Designing a minibinder against a DUF302 domain-containing protein

The target is a DUF302 domain-containing protein from Hyphomicrobiales.

Target sequence: MKRFLTALSILAVSTVLGHASGENWIIKDTKSPVAETVQKLVAAIEMAGSKVFATIDHAAGAKTVGSDLEPMVLVIFGNPKVGTPMLEADRHVGIDLPVRVLVWDEDGKTHIGYEDPQSMKTMYGLDGAEGSLSALSGALEKLTTAAAQ

Starting binder sequence: GEEEITKEAEKMIEEYEDVFLFVFEKNGEEFRKENGLEGLTEEELLDKYYDYMLEKLKEIIKEKRQQ

A model of the two together, with the target as the first chain:
Amino acid sequence: MKRFLTALSILAVSTVLGHASGENWIIKDTKSPVAETVQKLVAAIEMAGSKVFATIDHAAGAKTVGSDLEPMVLVIFGNPKVGTPMLEADRHVGIDLPVRVLVWDEDGKTHIGYEDPQSMKTMYGLDGAEGSLSALSGALEKLTTAAAQ
Amino acid sequence: GEEEITKEAEKMIEEYEDVFLFVFEKNGEEFRKENGLEGLTEEELLDKYYDYMLEKLKEIIKEKRQQ
């Protein structure tokens, strides 16, 4: 009885805790190093008519405090045509827009990833903005695929 | 020069053709409506959208070179 209750409790708790953040990521391997992958991502974003608001070099930031972090760049971008209907549906989504894409090295491999925008359905009242959420998801998939090649 | 900027913008569309076609798929009908292009075939509309995108990219390249 104790072993079955413990296993069930651990599984239930682990499932809830394991769902919190790491399960909502979409990650691809890239063929290029971080710097080139970021250049490709920025070009794809601009090609799509979206705006890059910021490029944040986390490794450069880490260096100012004495850490040799592997290459890691955050790209923040958006398009008000896509984002505005979501903001109109629930102003709180403004903490999660514009979207973010991360490009990083890990153990000699380069990755590109982002939080799956579909997770926003559980956090915000996006009734009436489902088309914008779908457009955002499709754009992120297309742009990161282009950058990863 | 203007010719060099145009060539750079054209190269971007060629290199990111899949992104361009995706954006046209998503925005093309709105573009048709906003520009009074209801009489165009899909192929003719795509040609107009290409020219539109080319001019937008040229503006981006010019702005970047001025910074």
């Amino acid at each position: 009885m104790k072993r079955f209750l413990t296993a069930l409790s651990i599984l239930a708790v682990s499932t809830v805790l394991g769902h919190a953040s790491g399960e909502n990521w979409i990650i691809k391997d890239t063929k290029s190093p971080v710097a080139e992958t970021v250049q490709k991502l920025v070009a794809a974003i601009e090609m799509a008519g979206s705006k890059v608001f910021a490029t944040i070099d986390h490794a450069a930031g880490a260096k100012t405090v004495g850490s040799d972090l592997e290459p890691m760049v955050l790209v923040i971008f958006g398009n008000p045509k896509v984002g505005t209907p979501m903001l109109e549906a629930d102003r709180h989504v403004g903490i999660d827009l514009p979207v973010r894409v991360l490009v990083w090295d890990e153990d000699g491999k380069t990755h590109i990833g982002y939080e799956d925008p579909q997770s926003m359905k559980t956090m915000y009242g996006l009734d009436g903005a489902e088309g914008s959420l779908s457009a955002l998801s499709g754009a992120l998939e297309k742009l990161t695929t282009a950058a990863a090649q | 020069g203007e010719e060099e900027i145009t060539k750079e913008a054209e190269k971007m569309i060629e290199e990111y053709e899949d992104v361009f076609l995706f954006v046209f798929e998503k925005n093309g009908e709105e573009f048709r409506k906003e520009n009074g292009l209801e009489g165009l075939t899909e192929e003719e509309l795509l040609d107009k959208y290409y020219d539109y995108m080319l001019e937008k990219l040229k503006e981006i390249i010019k702005e970047k070179r001025q910074q």

Every structure and every change in binding described here is a computed prediction, not a measurement.

The first trial puts leucine in place of Phe22, which lies in the binder's second helix and rests against the target's Gly138, Ala139 and Lys142. Would the predicted complex be more or less stable than the baseline, our starting design? Much less stable, with no reliable pose. Glycine and alanine leave a flat patch on a helix, which a ring probably covers better than a branched side chain does.

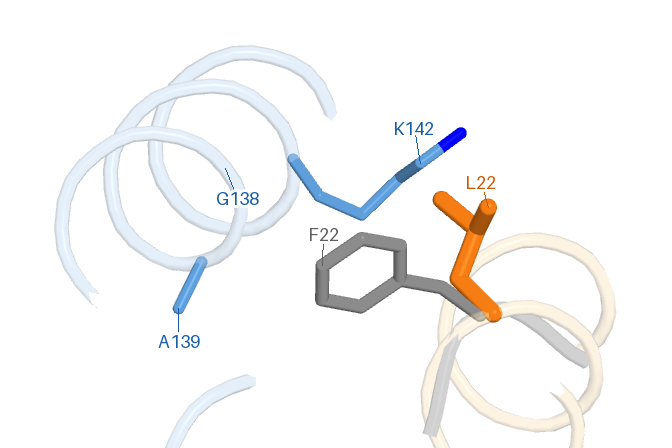
Leucine in place of Phe22, overlaid on the baseline pose by the target's Gly138, Ala139 and Lys142, with the old side chain gray, the new one orange and target residues blue. In every panel, a dashed line is a polar contact in that particular model; the description keeps to bonds found in a majority of the models.

The binder's loop residue Tyr16 hydrogen bonds to the backbone of the target's Lys40 and touches its Ala43, Ala44, Met47 and Ala146, while Glu34, in the second helix, grazes the target's Lys81. Suppose both were phenylalanine. Would the binder be predicted to bind more poorly? Yes, far more poorly. No dependable pose emerges, and this trial alone cannot say which substitution is responsible.

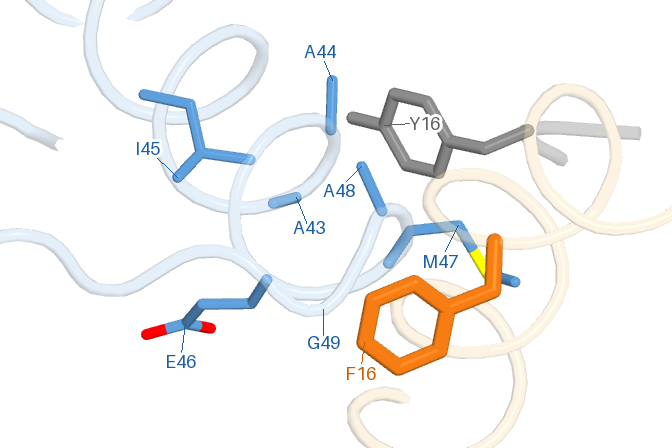
Phenylalanine in place of Tyr16, overlaid on the baseline pose by the target's Ala43, Ala44 and Met47.

Now pair phenylalanine in place of Tyr16 with aspartate in place of Glu38, a loop residue with no lasting target contact. Is this a gain in predicted affinity? No, it is about unchanged, and the baseline stays. The pose shifts and the hydrogen bond goes, but the ring still covers the same target residues, and Asp38 makes no lasting contact. The hydroxyl seems dispensable, which points to Phe34, alone or in combination, for the previous loss.

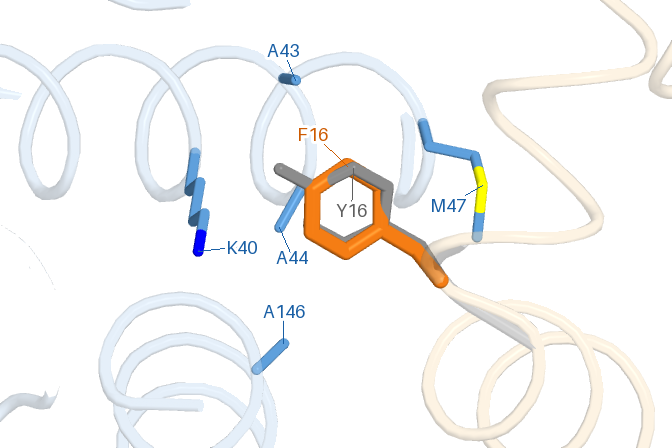
Phenylalanine in place of Tyr16 by the target's Lys40, Ala43, Ala44, Met47 and Ala146, with the old binder overlaid on the new pose.

Phe20, in the binder's second helix, leans on the target's Met47. What is the verdict on asparagine in its place: tighter, looser or the same predicted binding? Far looser, and the binder cannot be placed with confidence. Several greasy binder side chains surround that methionine, and a small amide probably leaves a gap among them.

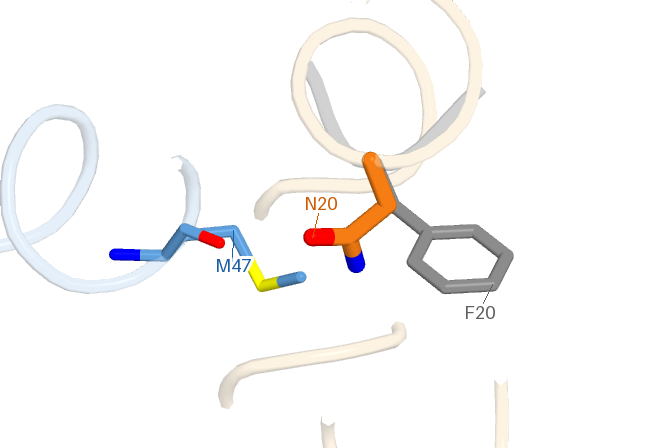
Asparagine in place of Phe20, overlaid on the baseline pose by the target's Met47.

Asp18, early in the second helix, only brushes the target's Lys142. With threonine in its place, would the modelled complex be more or less stable? Less stable. The pose shifts, and Thr18 skims the target's Gln149. Although some new contacts form, the binder's Met12 leaves the target's Ala43, and Tyr16 leaves Ala44 and Met47. A negative charge here may help to position the binder.

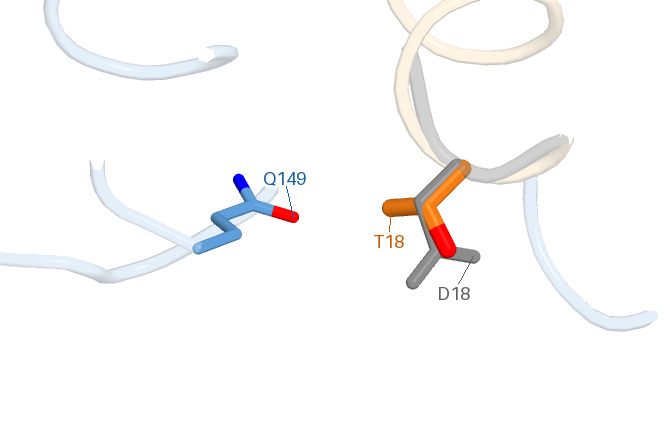
Threonine in place of Asp18 by the target's Gln149, with the old binder overlaid on the new pose.

Further along that helix, Val23 sits against the target's Ala48, and Lys26 has no regular partner on the target. Suppose we had alanine in place of Val23 and glutamate in place of Lys26. Would predicted binding be poorer? Yes. Ala23 still reaches Ala48 and Glu26 stays free, but the binder's Val19 trades the target's Leu143 for Ala44. The smaller side chain may let the packing slip, though the charge reversal could also contribute.

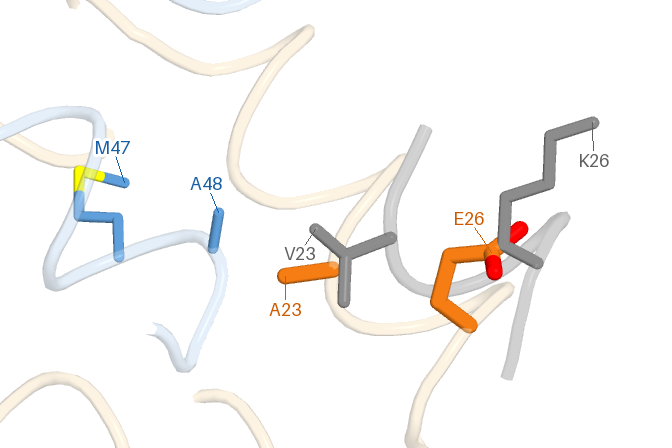
Alanine in place of Val23 and glutamate in place of Lys26, with the target's Met47 and Ala48.

Leu57, in the binder's third helix, also presses on the target's Met47. Does arginine in its place raise the predicted affinity? No, it reduces it sharply, leaving no trustworthy pose. A long, charged side chain is probably hard to accommodate in this hydrophobic cluster.

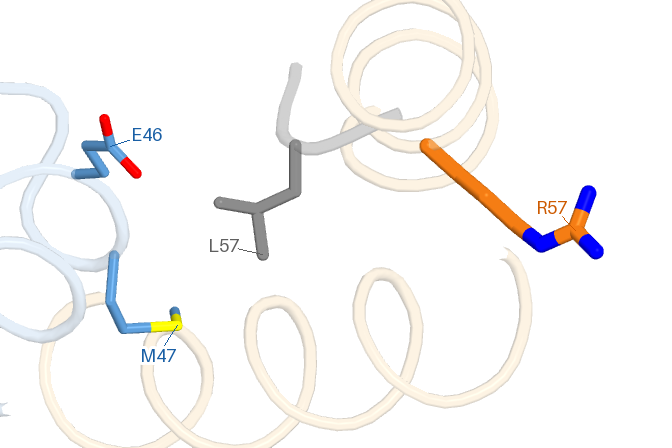
Arginine in place of Leu57, overlaid on the baseline pose by the target's Glu46 and Met47.

The next trial combines phenylalanine in place of Met12, which touches the target's Ala43 from the first helix, with lysine in place of Phe22, the ring on the flat patch. Is predicted binding tighter, looser or the same? Much looser, with no settled pose. Losing the ring could be enough, as the leucine trial suggests, so we learn little about Phe12 itself.

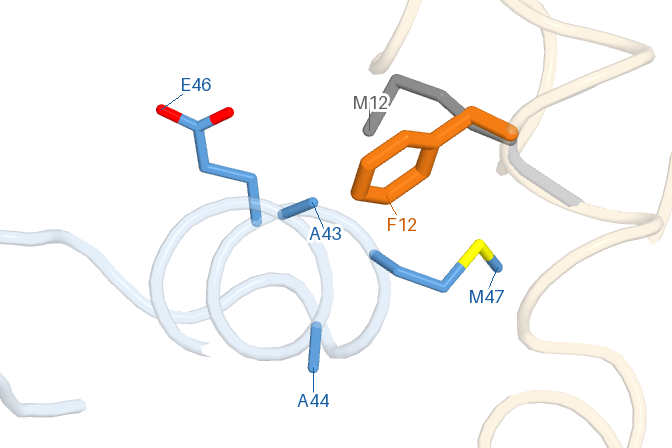
Phenylalanine in place of Met12, overlaid on the baseline pose by the target's Ala43, Ala44, Glu46 and Met47.

If lysine went in place of Glu34, which only just reaches the target's Lys81, would the predicted complex be more or less stable? About equally stable, so the baseline is kept. Lys34 has no persistent target contact. In a shifted pose, the binder's Asn27 hydrogen bonds to Lys81, while Tyr16 comes off the target's Met47. The negative charge at position 34 appears to matter little.

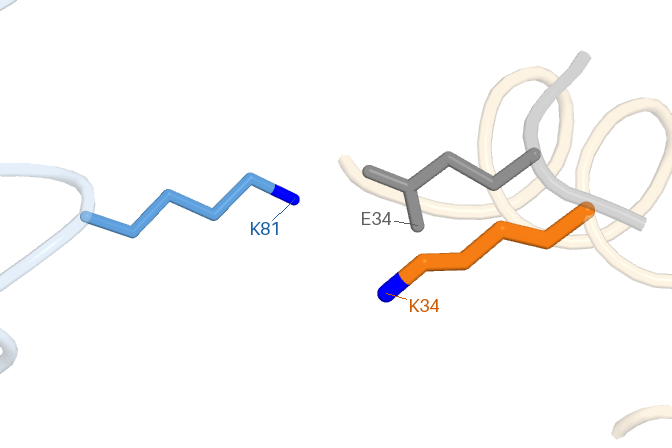
Lysine in place of Glu34, with the target's Lys81.

One helical turn back, the binder's Glu30 forms a salt bridge with the target's Lys81. Suppose we had arginine in place of Glu30, and methionine in place of Tyr16 with its broad footprint around the target's Ala43. Would we expect a poorer binder? Yes, a poorer one. Arg30 brings a positive charge close to Lys81, and Met16 keeps the target's Ala43, Ala44 and Met47 but loses Lys40 and Ala146. Repulsion and reduced coverage are both plausible causes.

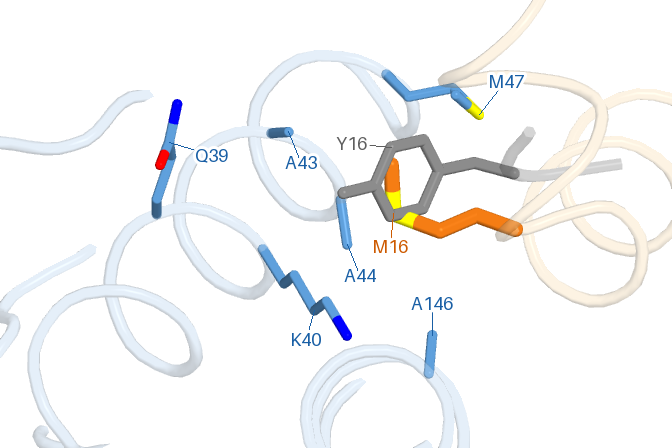
Methionine in place of Tyr16, with the target's Lys40, Ala43, Ala44, Met47 and Ala146.

Is glutamine in place of Phe22, over the target's Gly138, Ala139 and Lys142, predicted to gain affinity? No, it loses a great deal, and the pose becomes uncertain. Greasy, charged and neutral polar replacements have now fared alike, which suggests that the flat aromatic shape is what counts.

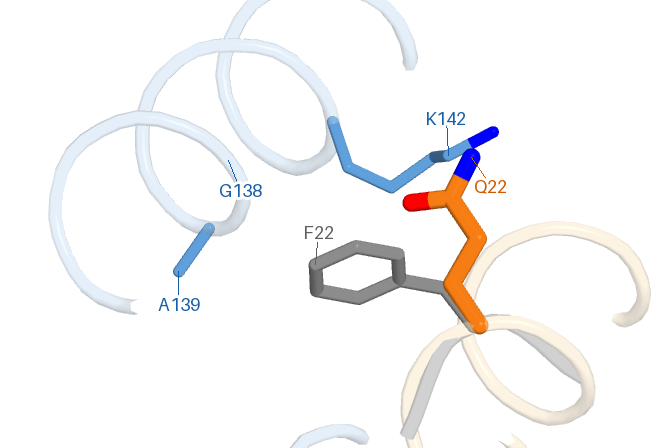
Glutamine in place of Phe22, overlaid on the baseline pose by the target's Gly138, Ala139 and Lys142.

Take serine in place of Val23, the neighbor of the target's Ala48, and phenylalanine in place of Glu30, the partner of its Lys81. Tighter, looser or the same in the prediction? Looser. Ser23 still meets Ala48, but Phe30 hardly reaches Lys81 and cannot form a salt bridge. The binder's Val19 also loses the target's Leu143, and Phe22 loses Gly138. Either substitution could be responsible.

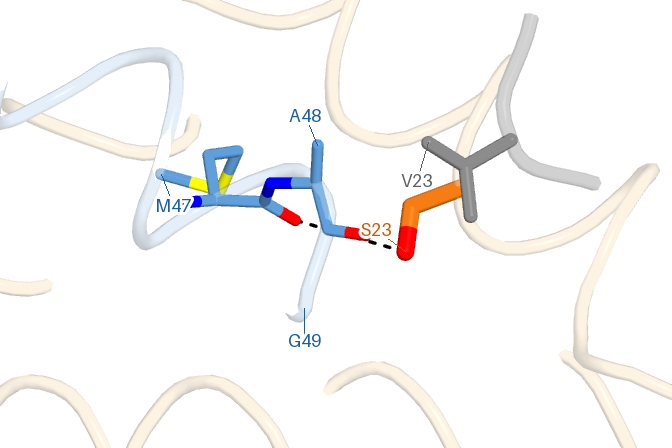
Serine in place of Val23, with the target's Met47, Ala48 and Gly49.

Now put tyrosine in place of Phe22, on the target's Gly138, Ala139 and Lys142, and threonine in place of Val23, on its Ala48. Would the computed complex be more or less stable? More stable, and this design becomes the baseline. Tyr22 stays against Gly138 and Lys142 and adds a hydrogen bond to the backbone of Ala139, while Thr23 holds on to Ala48. Both preserve the old shape while adding polarity, which may explain the gain, but their shares cannot be separated.

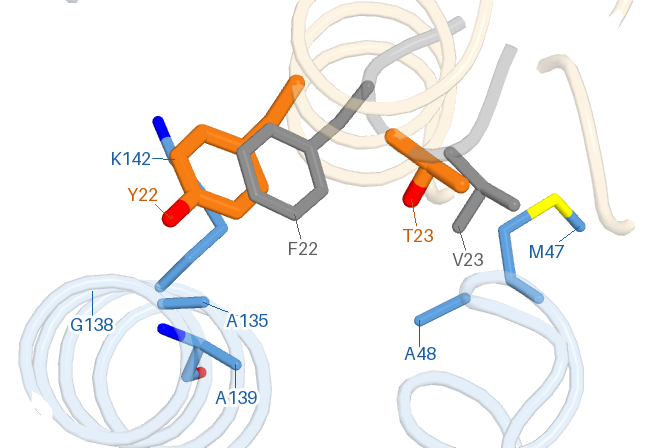
Tyrosine in place of Phe22 and threonine in place of Val23, with the target's Ala48, Gly138, Ala139 and Lys142.

The binder's Phe20 and, from the third helix, Met53 both touch the target's Met47. Suppose we had tyrosine in place of Phe20 and lysine in place of Met53. Would predicted binding be poorer? No, better, and both join the baseline. Each still lies against Met47, Lys53 adds a hydrogen bond to its backbone, and Tyr22 now also packs against the target's Ala139. Lysine's hydrocarbon stem can probably stand in for methionine while its tip finds a polar partner, though Tyr20 may share the credit.

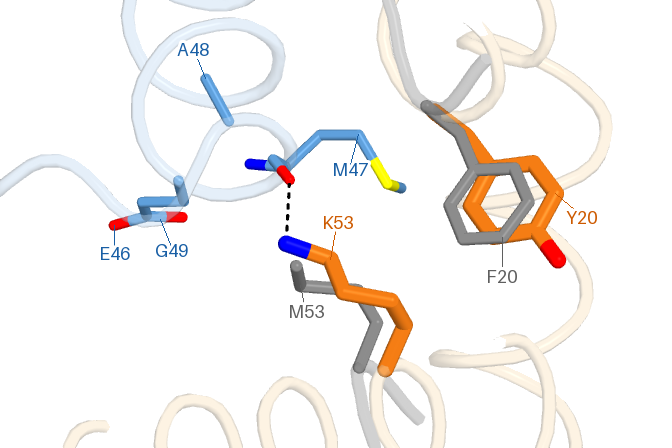
Lysine in place of Met53 and tyrosine in place of Phe20, with the target's Glu46, Met47, Ala48 and Gly49.

Gly28, in the binder's second helix, has no lasting contact with the target. Is lysine in its place a gain in predicted affinity? Yes, affinity improves, and Lys28 is carried forward. It makes no lasting contact either, and the only addition is the binder's Val19 meeting the target's Ala44. The contacts explain little here, but lysine favors a helix more than glycine does and may steady the binding surface.

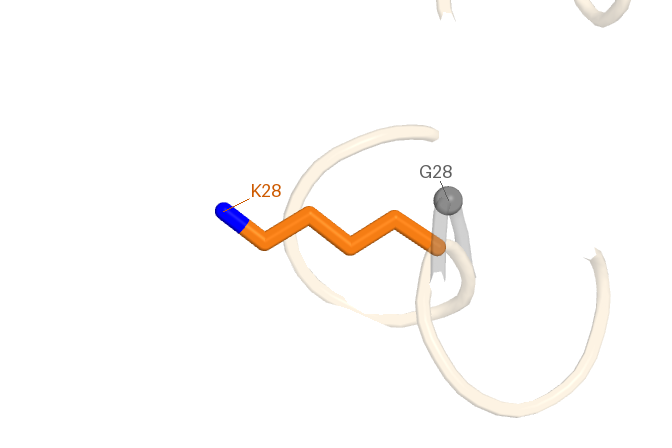
Lysine in place of Gly28, with no target residue close enough to be drawn.

Thr23 rests on the target's Ala48, and Glu34 lies at the fringe of its Lys81. What is the verdict on glycine in place of Thr23 with aspartate in place of Glu34? Predicted binding is looser. Gly23 scarcely reaches Ala48, and Asp34 loses touch with the target. The binder's Asn27 and Lys53 gain hydrogen bonds to the target's backbone, yet Val19 loses Leu143 and Tyr22 loses Gly138. Glycine probably costs both packing and helix stability, although aspartate may contribute.

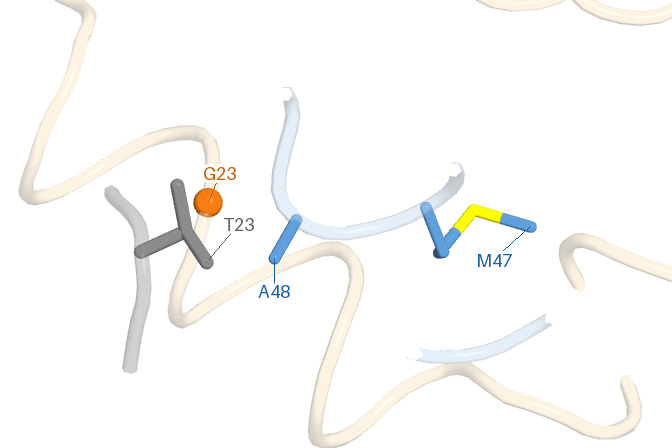
Glycine in place of Thr23, with the target's Met47 and Ala48.

Val19, in the second helix, nestles among the target's Ala44, Met47, Ala48 and Leu143. With isoleucine in its place, and glycine in place of Leu57 beside Met47, would the predicted complex be more or less stable? Less stable. Ile19 gives up Ala44 and reaches the target's Lys142 and Ala146, Gly57 loses Met47, and Tyr22 slips off the target's Gly138. The hole left by leucine is a likely cause, but isoleucine is untested alone.

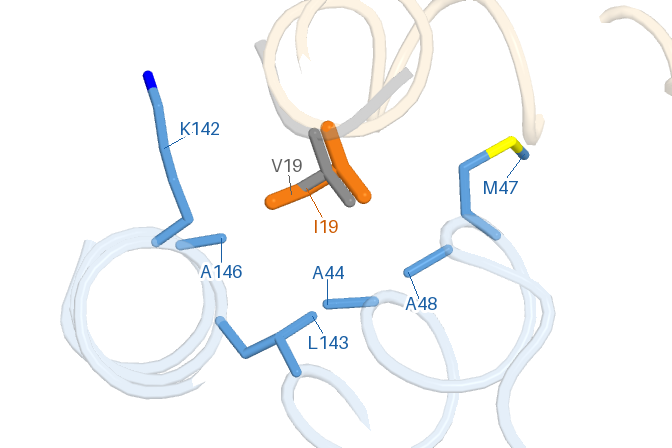
Isoleucine in place of Val19, with the target's Ala44, Met47, Ala48, Lys142, Leu143 and Ala146.

Suppose we had tryptophan in place of Val19 in that same pocket, and asparagine in place of Ile60, which touches the target's Glu46 from the third helix. Would the binder be predicted to bind more poorly? Yes, far more poorly, with no credible pose. Tryptophan is probably too large for the space between the target's helices, though the loss of Ile60 may matter too.

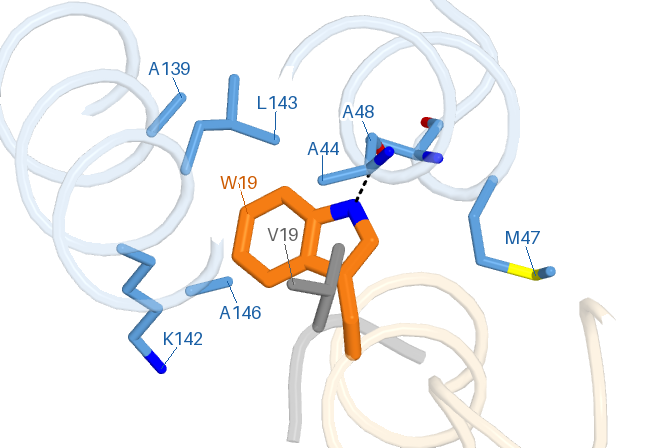
Tryptophan in place of Val19, overlaid on the baseline pose by the target's Ala44, Met47, Ala48 and Leu143.

Does glutamate in place of Asp18, at the edge of the target's Lys142, raise predicted affinity? No, it is about unchanged, and the baseline stands. Glu18 brushes Lys142 as before, consistent with either acid serving here. The binder's Tyr22 loses its hydrogen bond to the target's Ala139, so that bond may not be essential.

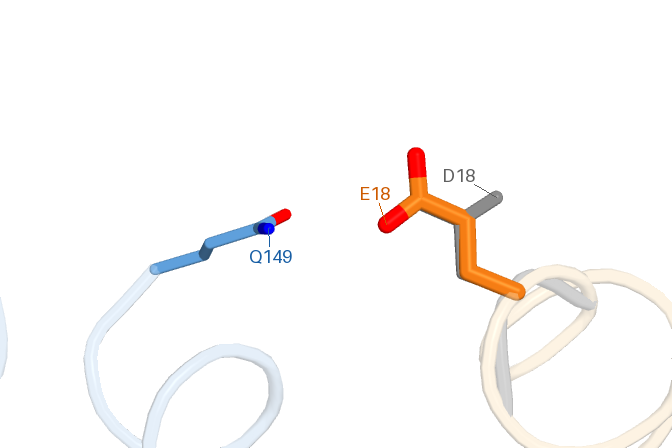
Glutamate in place of Asp18, with the target's Gln149.

The best design overall carries Tyr20, Tyr22, Thr23, Lys28 and Lys53. It has a confidently modelled interface and is predicted to bind far better than the starting design.

Final binder sequence: GEEEITKEAEKMIEEYEDVYLYTFEKNKEEFRKENGLEGLTEEELLDKYYDYKLEKLKEIIKEKRQQ

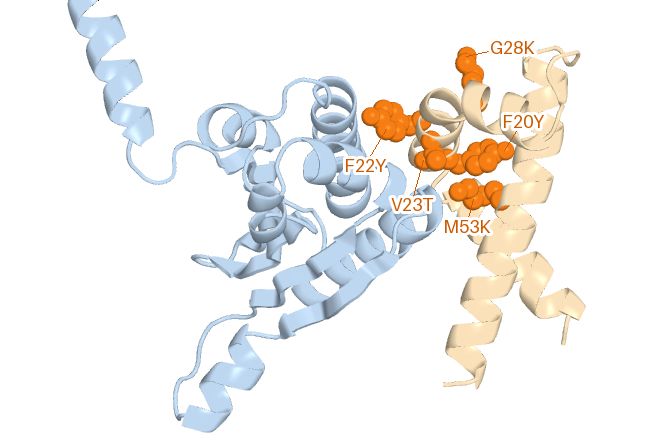
The whole final complex, with the target pale blue, the binder pale orange and the side chains that differ from the start as orange spheres.

What, then, does this target want? The predictions favor a snug enclosure of its Met47 by the binder's Ile13, Tyr16, Val19, Tyr20, Lys53 and Leu57. Within that group they favor rings at 16 and 20, a compact hydrophobic residue at 19, leucine at 57, and at 53 a long side chain able to bond to the target's backbone. They favor an aromatic ring at binder position 22 over the target's Gly138, Ala139 and Lys142, and a small branched residue at 23 against its Ala48, with tyrosine and threonine the best pair tried.

Around the rim, the predictions favor acids at binder positions 18 and 30, near the target's Lys142 and Lys81, and lysine over glycine at 28. The binder's Ile60 and Lys64 meet the target's Glu46, though neither is tested alone. The clearest things to avoid are a nonaromatic residue at 22, asparagine at 20 and arginine at 57. On the weaker evidence of paired substitutions, the predictions also disfavor great bulk at 19, a smaller residue at 23, phenylalanine at 34 and glycine at 57.